The target was a leucine-rich repeat protein from Prevotella sp.

Target sequence: MNTSLTEEEKQIILQAESNRVSGGIYSEDGHRLLKVLGHQEHFEVKYGVTTICDGALGYHAYLRDVVLPTSVVNVGKCAFVHCPQLYKVEMQGVKYIGDMSFALCKSLTESSCQRLWKQSTTVPLLAADKYSKSH

Starting minibinder sequence: MKKKKYSSPQIKVFYLLDEQIDVLNSDLSLEEKKKQLSEILKKLRKAAKEFGVEIPEDFSFDNSDSDLDYMFIFQDINYEILKKILKEEEEEQ

The predicted pose of the binder on its target:
């Protein structure tokens, strides 16, 4: 499954931002979440989405929890990278998690994501800042 | 559980990435964000070089007009830095 944004998809996202759209930006067929714009604390991905594109929810400082409908099978590279307050992601249908999807998500515990890490090719850096503060 | 120990420049990178996300998500003007993100990039370049990551000098925010432009630029930079820190540890087995 291709999780990478095309150049056309990047332009769609940029146009949405220039028009001050907030929320999820989806592909025309509704199967791909391209990007989430804004400063949400909670986000629910639209039903029918199968793919969370690379970087789609990355760098959201205030995001605390996300609900992926069971139709979501693929989570892209860096899809949730550096969401420091993210403590819960509901991803019951997810089968494939891309590289560094949850890197620097220091509020996630291993127990909250443990079943999906067995299928990941990269171990997320979930707690590095917690432990580095003590040392 | 065993904890990885990071080198001093790697630890500096983690603190800089925390500053980076705070600026990206702030209410600062785009002009002020550009200034602060450019300073963070200078510091990232120096720290990353100490463990073998070269960030090309021609990366800049001079033509960036939005928060998302900044985010796209940093996605590529941060990925290469984190890949060096996180994945090379695993591959040295």
């Amino acid at each position: 499954m291709n999780t990478s944004l095309t150049e056309e998809e990047k332009q769609i996202i940029l146009q949405a931002e220039s028009n001050r759209v907030s929320g999820g930006i989806y592909s025309e067929d509704g199967h791909r979440l391209l990007k989430v714009l804004g400063h949400q604390e909670h986000f629910e991905v639209k039903y029918g989405v199968t793919t969370i594109c690379d970087g789609a929810l990355g760098y959201h400082a205030y995001l605390r929890d996300v609900v992926l409908p069971t139709s979501v099978v693929n989570v892209g590279k860096c899809a949730f990278v550096h969401c420091p307050q993210l403590y819960k992601v509901e991803m019951q249908g997810v089968k494939y998690i891309g590289d560094m999807s949850f890197a620097l998500c220091k509020s996630l515990t291993e127990s909250s994501c443990q079943r999906l890490w067995k299928q990941s090719t990269t171990v997320p850096l979930l707690a590095a800042d917690k432990y580095s503060k003590s040392h | 559980m065993k904890k990885k120990k990071y080198s001093s420049p790697q630890i500096k990178v983690f603190y800089l990435l925390d500053e980076q996300i705070d600026v990206l998500n702030s209410d600062l003007s785009l002009e002020e964000k550009k200034k602060q993100l450019s300073e963070i990039l200078k510091k990232l370049r120096k720290a990353a070089k100490e463990f073998g990551v070269e960030i090309p000098e021609d990366f800049s925010f001079d033509n960036s007009d939005s928060d998302l432009d900044y985010m796209f630029i940093f996605q590529d930079i941060n990925y290469e830095i984190l890949k060096k820190i996180l994945k090379e540890e695993e591959e040295e087995q």

All structures and outcomes below were computed, and no affinity was measured.

The first variant was I21L/F72W. Binder I21 had packed against target Y59, A61, H82 and P84, while F72 had only grazed target L5 and K10. The variant was predicted to bind more tightly than the starting design and became the template. L21 kept the same partners, and W72 packed against target K10, I13 and L14. The larger indole probably covered this mostly nonpolar patch better, although neither substitution was tested alone.

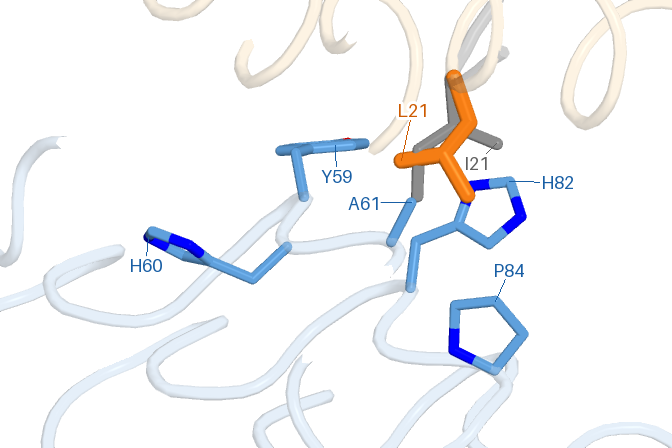
Binder I21L near target Y59, A61, H82 and P84, with the old side chain in gray, the new one in orange and target residues in blue. The close-ups each come from a single predicted structure, whose polar contacts are dashed; the discussion ignores those that don't recur across predictions.

K4R/Y15W changed a loop residue and a helix 1 residue, neither in steady contact with the target. The modelled interface became neither stronger nor weaker, and the template was retained. R4 stayed unengaged and W15 merely brushed target Y131, apparently too little to matter.

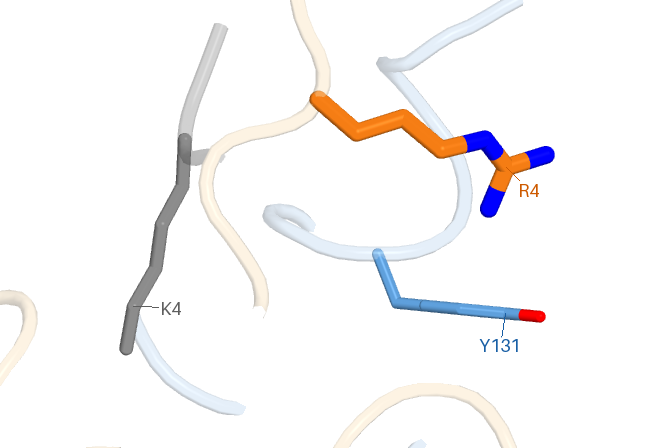
Binder K4R and target Y131, with the old binder superimposed on the new pose.

L68V/Q75M altered helix 3, where L68 had packed against target I13, L14, E17 and K35, and Q75 against target Y59. In the prediction, this variant outbound the template and replaced it. V68 lost K35 but kept the other partners and a backbone hydrogen bond to E17. M75 packed on target C78, and binder L24 gained contact with Y59. A flexible, nonpolar methionine may have suited this surface better than an amide, but the two contributions were not separated.

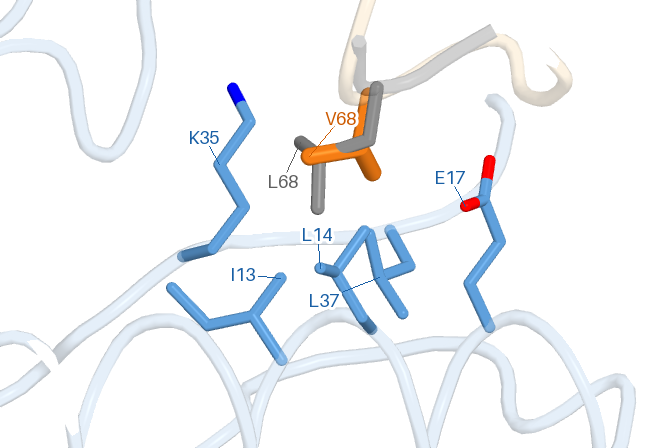
Binder L68V beside target I13, L14, E17, K35 and L37.

In N25H/K83S, the original N25 had packed on target H39 and A61 and hydrogen-bonded to H39 and the backbone of Y59 and A61. K83 had rested on target M100. Predicted affinity showed no real difference, so the template stood. H25 still hydrogen-bonded to all three partners, which may explain its tolerance, while S83 largely withdrew from M100.

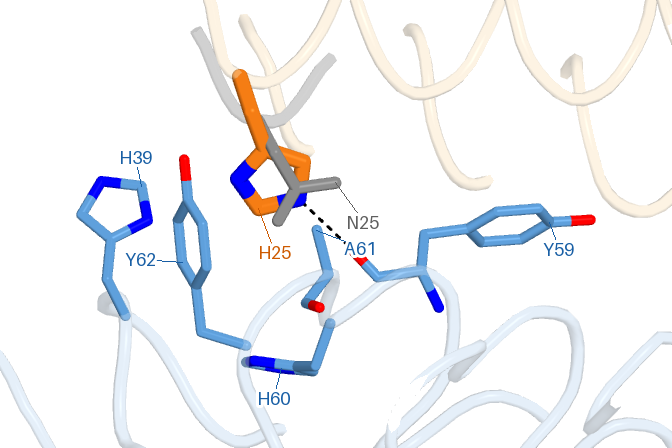
Binder N25H near target H39, Y59, A61 and Y62.

N25Y/M75I replaced the same asparagine along with M75, which had contacted target C78. The variant was expected to bind about as tightly as the template and was not adopted. Y25 packed against target H39, H60, A61 and Y62 and preserved the bonds to the Y59 and A61 backbone, while I75 still reached C78. Retaining these interactions seemed sufficient.

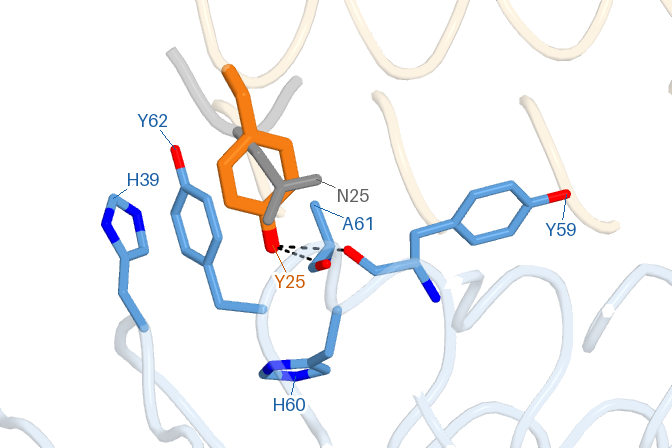
Binder N25Y near target H39, Y59, H60, A61 and Y62.

F14L/V68I involved binder F14, which had packed on target L104 and Y131, and V68, which had lain against target I13, L14 and E17. The computed interface was essentially as strong as before, leaving the template in place. The new leucine lost L104, whereas I68 added target K35 and L37. These changes may have offset each other, or both may have been minor.

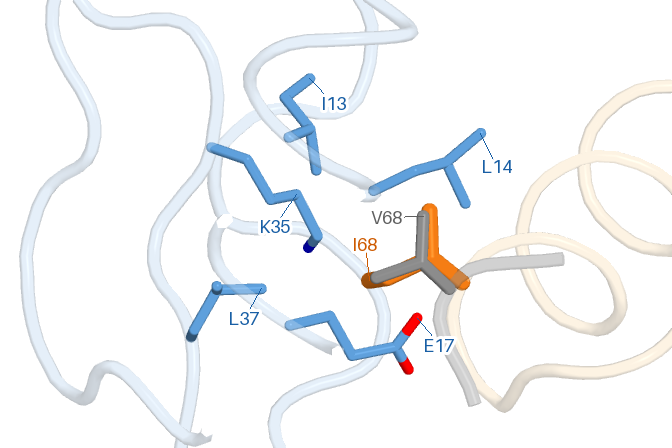
Binder V68I beside target I13, L14, E17, K35 and L37.

I11Y/F74L replaced I11, which had no stable target contact, and F74, which had skimmed target Y59. The modelled binder matched the template, which was kept. Y11 found no steady partner and L74 remained at the edge of Y59, consistent with the lack of effect.

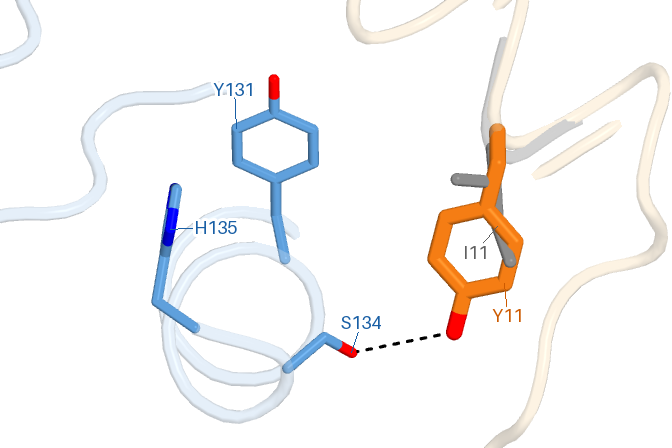
Binder I11Y with target Y131, S134 and H135.

W72F/L82T changed two helix 3 residues. W72 had covered target L5, K10, I13 and L14, and L82 had packed on target M100 and L104. The prediction was a loss in affinity, and the variant was discarded. F72 retained only L5, and T82 only M100. Both smaller side chains gave up nonpolar packing, and either could have caused the decline.

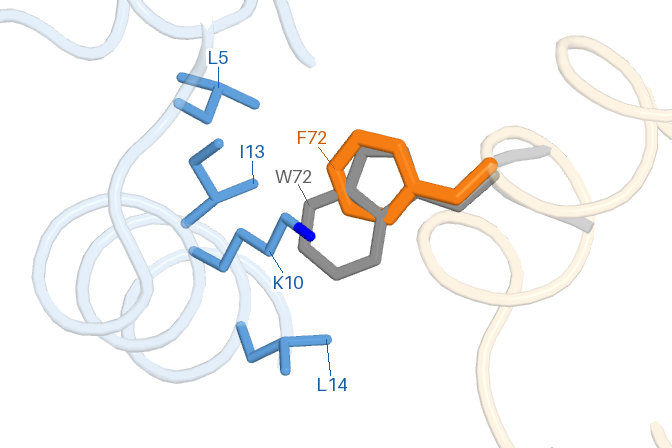
Binder W72F against target L5, K10, I13 and L14.

D18W/N25V altered helix 1, where D18 had hydrogen-bonded to target H82, and N25 to target H39, Y59 and A61. The variant was predicted to bind far less tightly than the template and was rejected. W18 packed broadly against target H82, P84, L104, K106 and Y131, and V25 touched only A61. The hydrogen bonds at both positions disappeared, and the added packing apparently could not compensate.

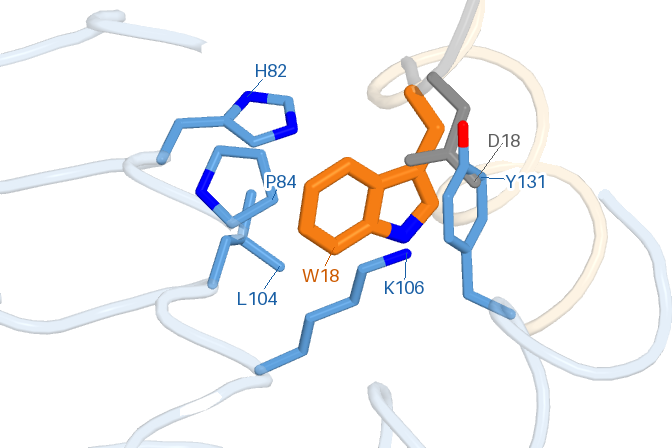
Binder D18W among target H82, P84, L104, K106 and Y131.

M1D/D67K changed the unengaged first residue and D67, whose backbone had hydrogen-bonded to target E17 while its carboxylate lay near that like charge. Modelled interface strength was about the same, and the template remained. D1 made no steady contact. K67 kept the backbone bond and removed the charge conflict without forming a salt bridge, suggesting that the repulsion had cost little.

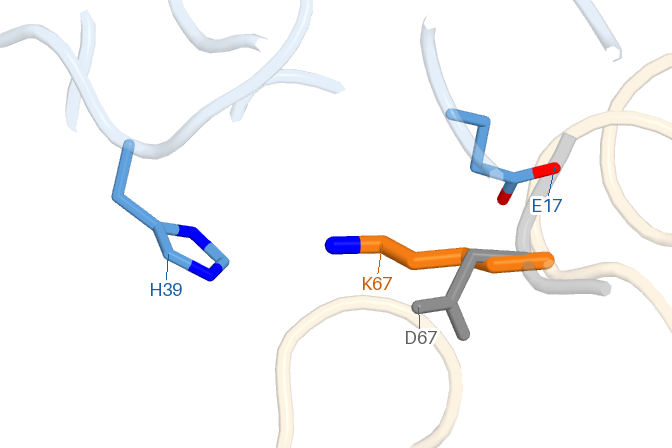
Binder D67K near target E17 and H39.

In V68I/L86S, V68 had contacted target I13, L14 and E17, and L86 had packed on target P124. The binder was computed to perform on a par with the template and was set aside. I68 again reached target K35 and L37, while S86 only grazed M100 and P124. Extra reach at position 68 had thus twice come without a net benefit.

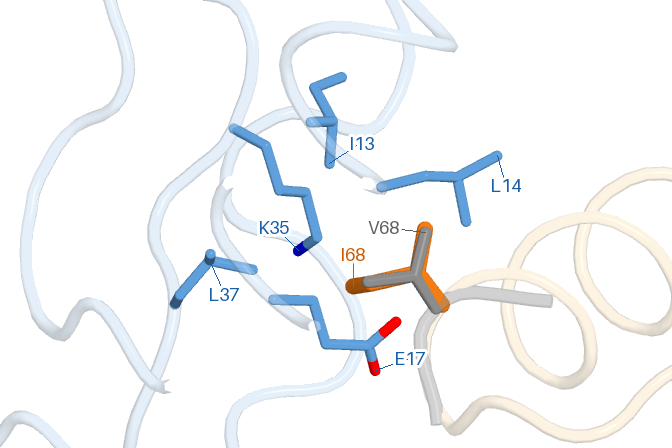
Binder V68I with target I13, L14, E17, K35 and L37.

L21I/M75I replaced L21, which had sat among target Y59, A61, H82 and P84, and M75, which had touched target C78. Predicted affinity fell, so the template was kept. I21 had the same partners and I75 added Y59, but binder D18 lost its hydrogen bond to H82 and binder L82 lost target M100. Because M75I had been tolerated alongside N25Y, the β-branched isoleucine at 21 was the likelier cause, though this was not isolated.

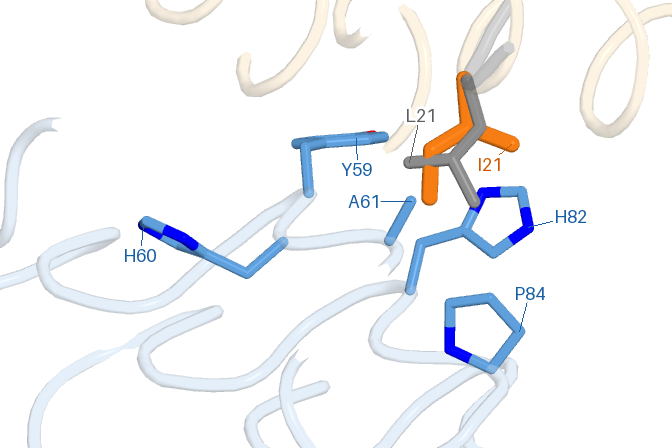
Binder L21I among target Y59, A61, H82 and P84.

M1I/K83N changed M1, which had no steady target partner, and K83, which had packed on target M100. The variant was expected to bind as tightly as the template, which stayed in use. I1 remained unengaged and N83 still contacted M100, so lysine seemed dispensable here.

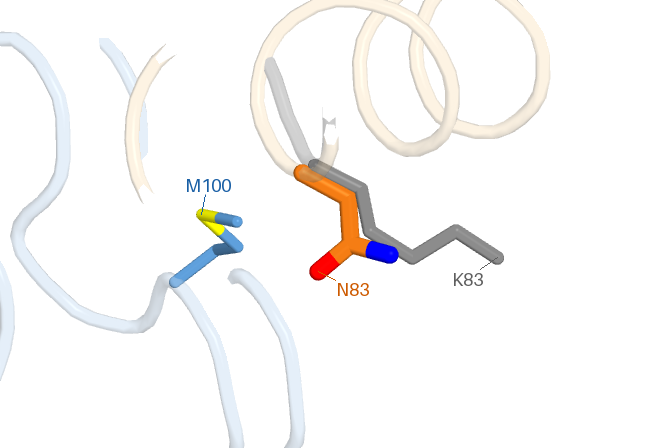
Binder K83N beside target M100.

D18Q/L82W replaced D18, the hydrogen-bond partner of target H82, and L82, which had rested on target M100 and L104. The modelled interface became much weaker, and the variant was dropped. Q18 had no stable contact, and W82 packed on M100 and P124 instead of L104. The pose shifted, with binder F14 losing target L104 and Y131. The lost hydrogen bond, an oversized indole, or both may have been responsible.

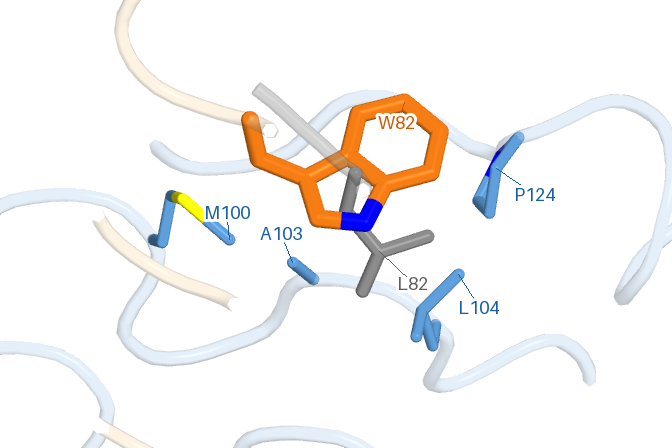
Binder L82W near target M100, A103, L104 and P124.

In L21M/F74L, L21 had packed against target Y59, A61, H82 and P84, and F74 had lightly touched Y59. The predicted binding matched that of the template, which was retained. M21 kept all four partners and L74 stayed peripheral. Methionine, like leucine, lacks a β-branch, which may have let it fit.

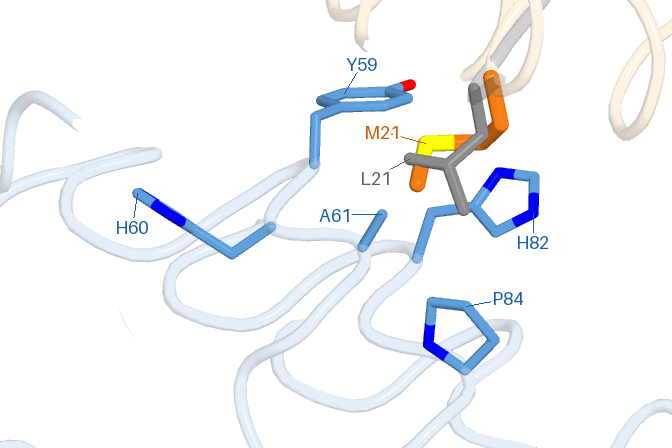
Binder L21M among target Y59, A61, H82 and P84.

I11L/K83N changed I11, which lacked a steady contact, and K83, which had lain on target M100. No real change in affinity was predicted, and the template carried on. L11 stayed unengaged and N83 kept M100, in line with the earlier tolerance at both positions.

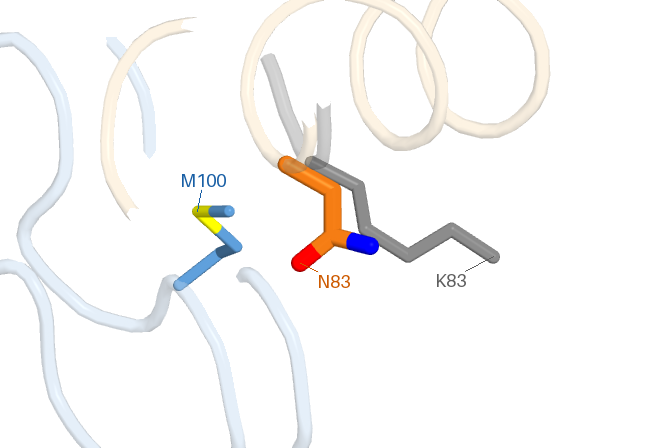
Binder K83N next to target M100.

F74T/L86E replaced F74, at the margin of target Y59, and L86, which had packed on target P124. The variant was predicted to bind more tightly and became the template. T74 packed on Y59, and E86 packed on target M100 despite approaching the like-charged D99. Binder Y6 and F14 also gained target A127. A subtle reseating may have helped, but the contacts did not clearly explain the gain or assign it to either substitution.

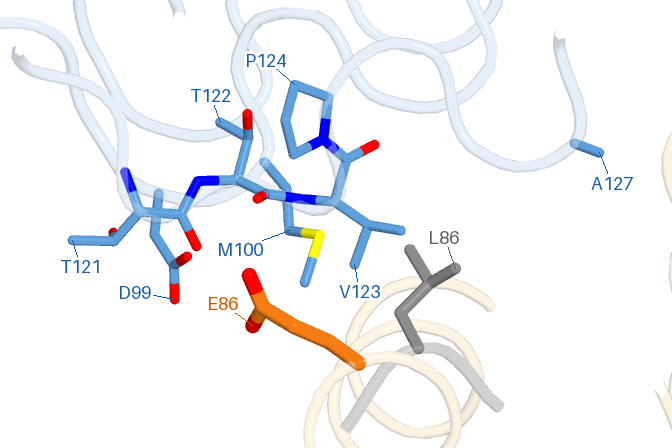
Binder L86E near target D99, M100, P124 and A127.

This variant was the best overall. It carried I21L/L68V/F72W/F74T/Q75M/L86E and was predicted to bind far better than the starting design, with a confidently modelled interface.

Final sequence: MKKKKYSSPQIKVFYLLDEQLDVLNSDLSLEEKKKQLSEILKKLRKAAKEFGVEIPEDFSFDNSDSDVDYMWITMDINYEILKKIEKEEEEEQ

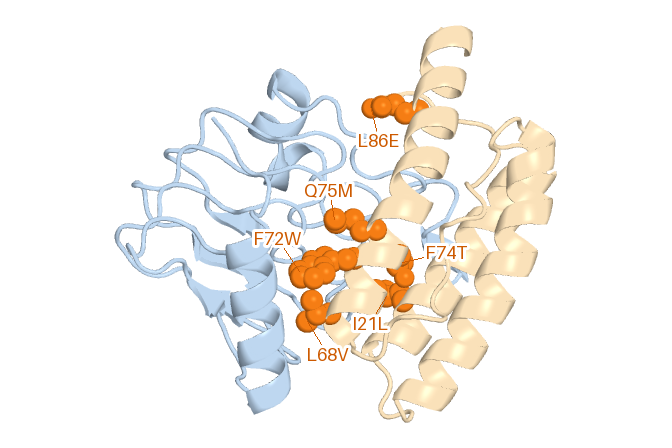
The final complex, with the target in pale blue, the binder in pale orange and side chains differing from the start as orange spheres.

The predictions favored nonpolar packing supported by a few hydrogen bonds, although paired substitutions left individual preferences inferred. On helix 1, they favored leucine or methionine at 21 against target Y59, A61, H82 and P84, and aspartate at 18 to bond with H82. Position 25 accepted asparagine, histidine or tyrosine, all of which bonded to the target backbone at Y59 and A61.

On helix 3, they favored tryptophan at 72 over target L5, K10, I13 and L14, valine or isoleucine at 68, methionine at 75 by target C78, and leucine at 82 on target M100 and L104. T74 and E86 were favored as a pair. Binder N78 and Y79, never varied, supplied hydrogen bonds to target Y59 and D99. Positions 1, 4, 11, 15, 67 and 83 tolerated the changes tried.

The predictions argued against shrinking W72, returning isoleucine to 21, placing valine at 25, or making position 82 either small and polar or very bulky. Above all, they cautioned against replacing D18, a change shared by both variants with large predicted losses.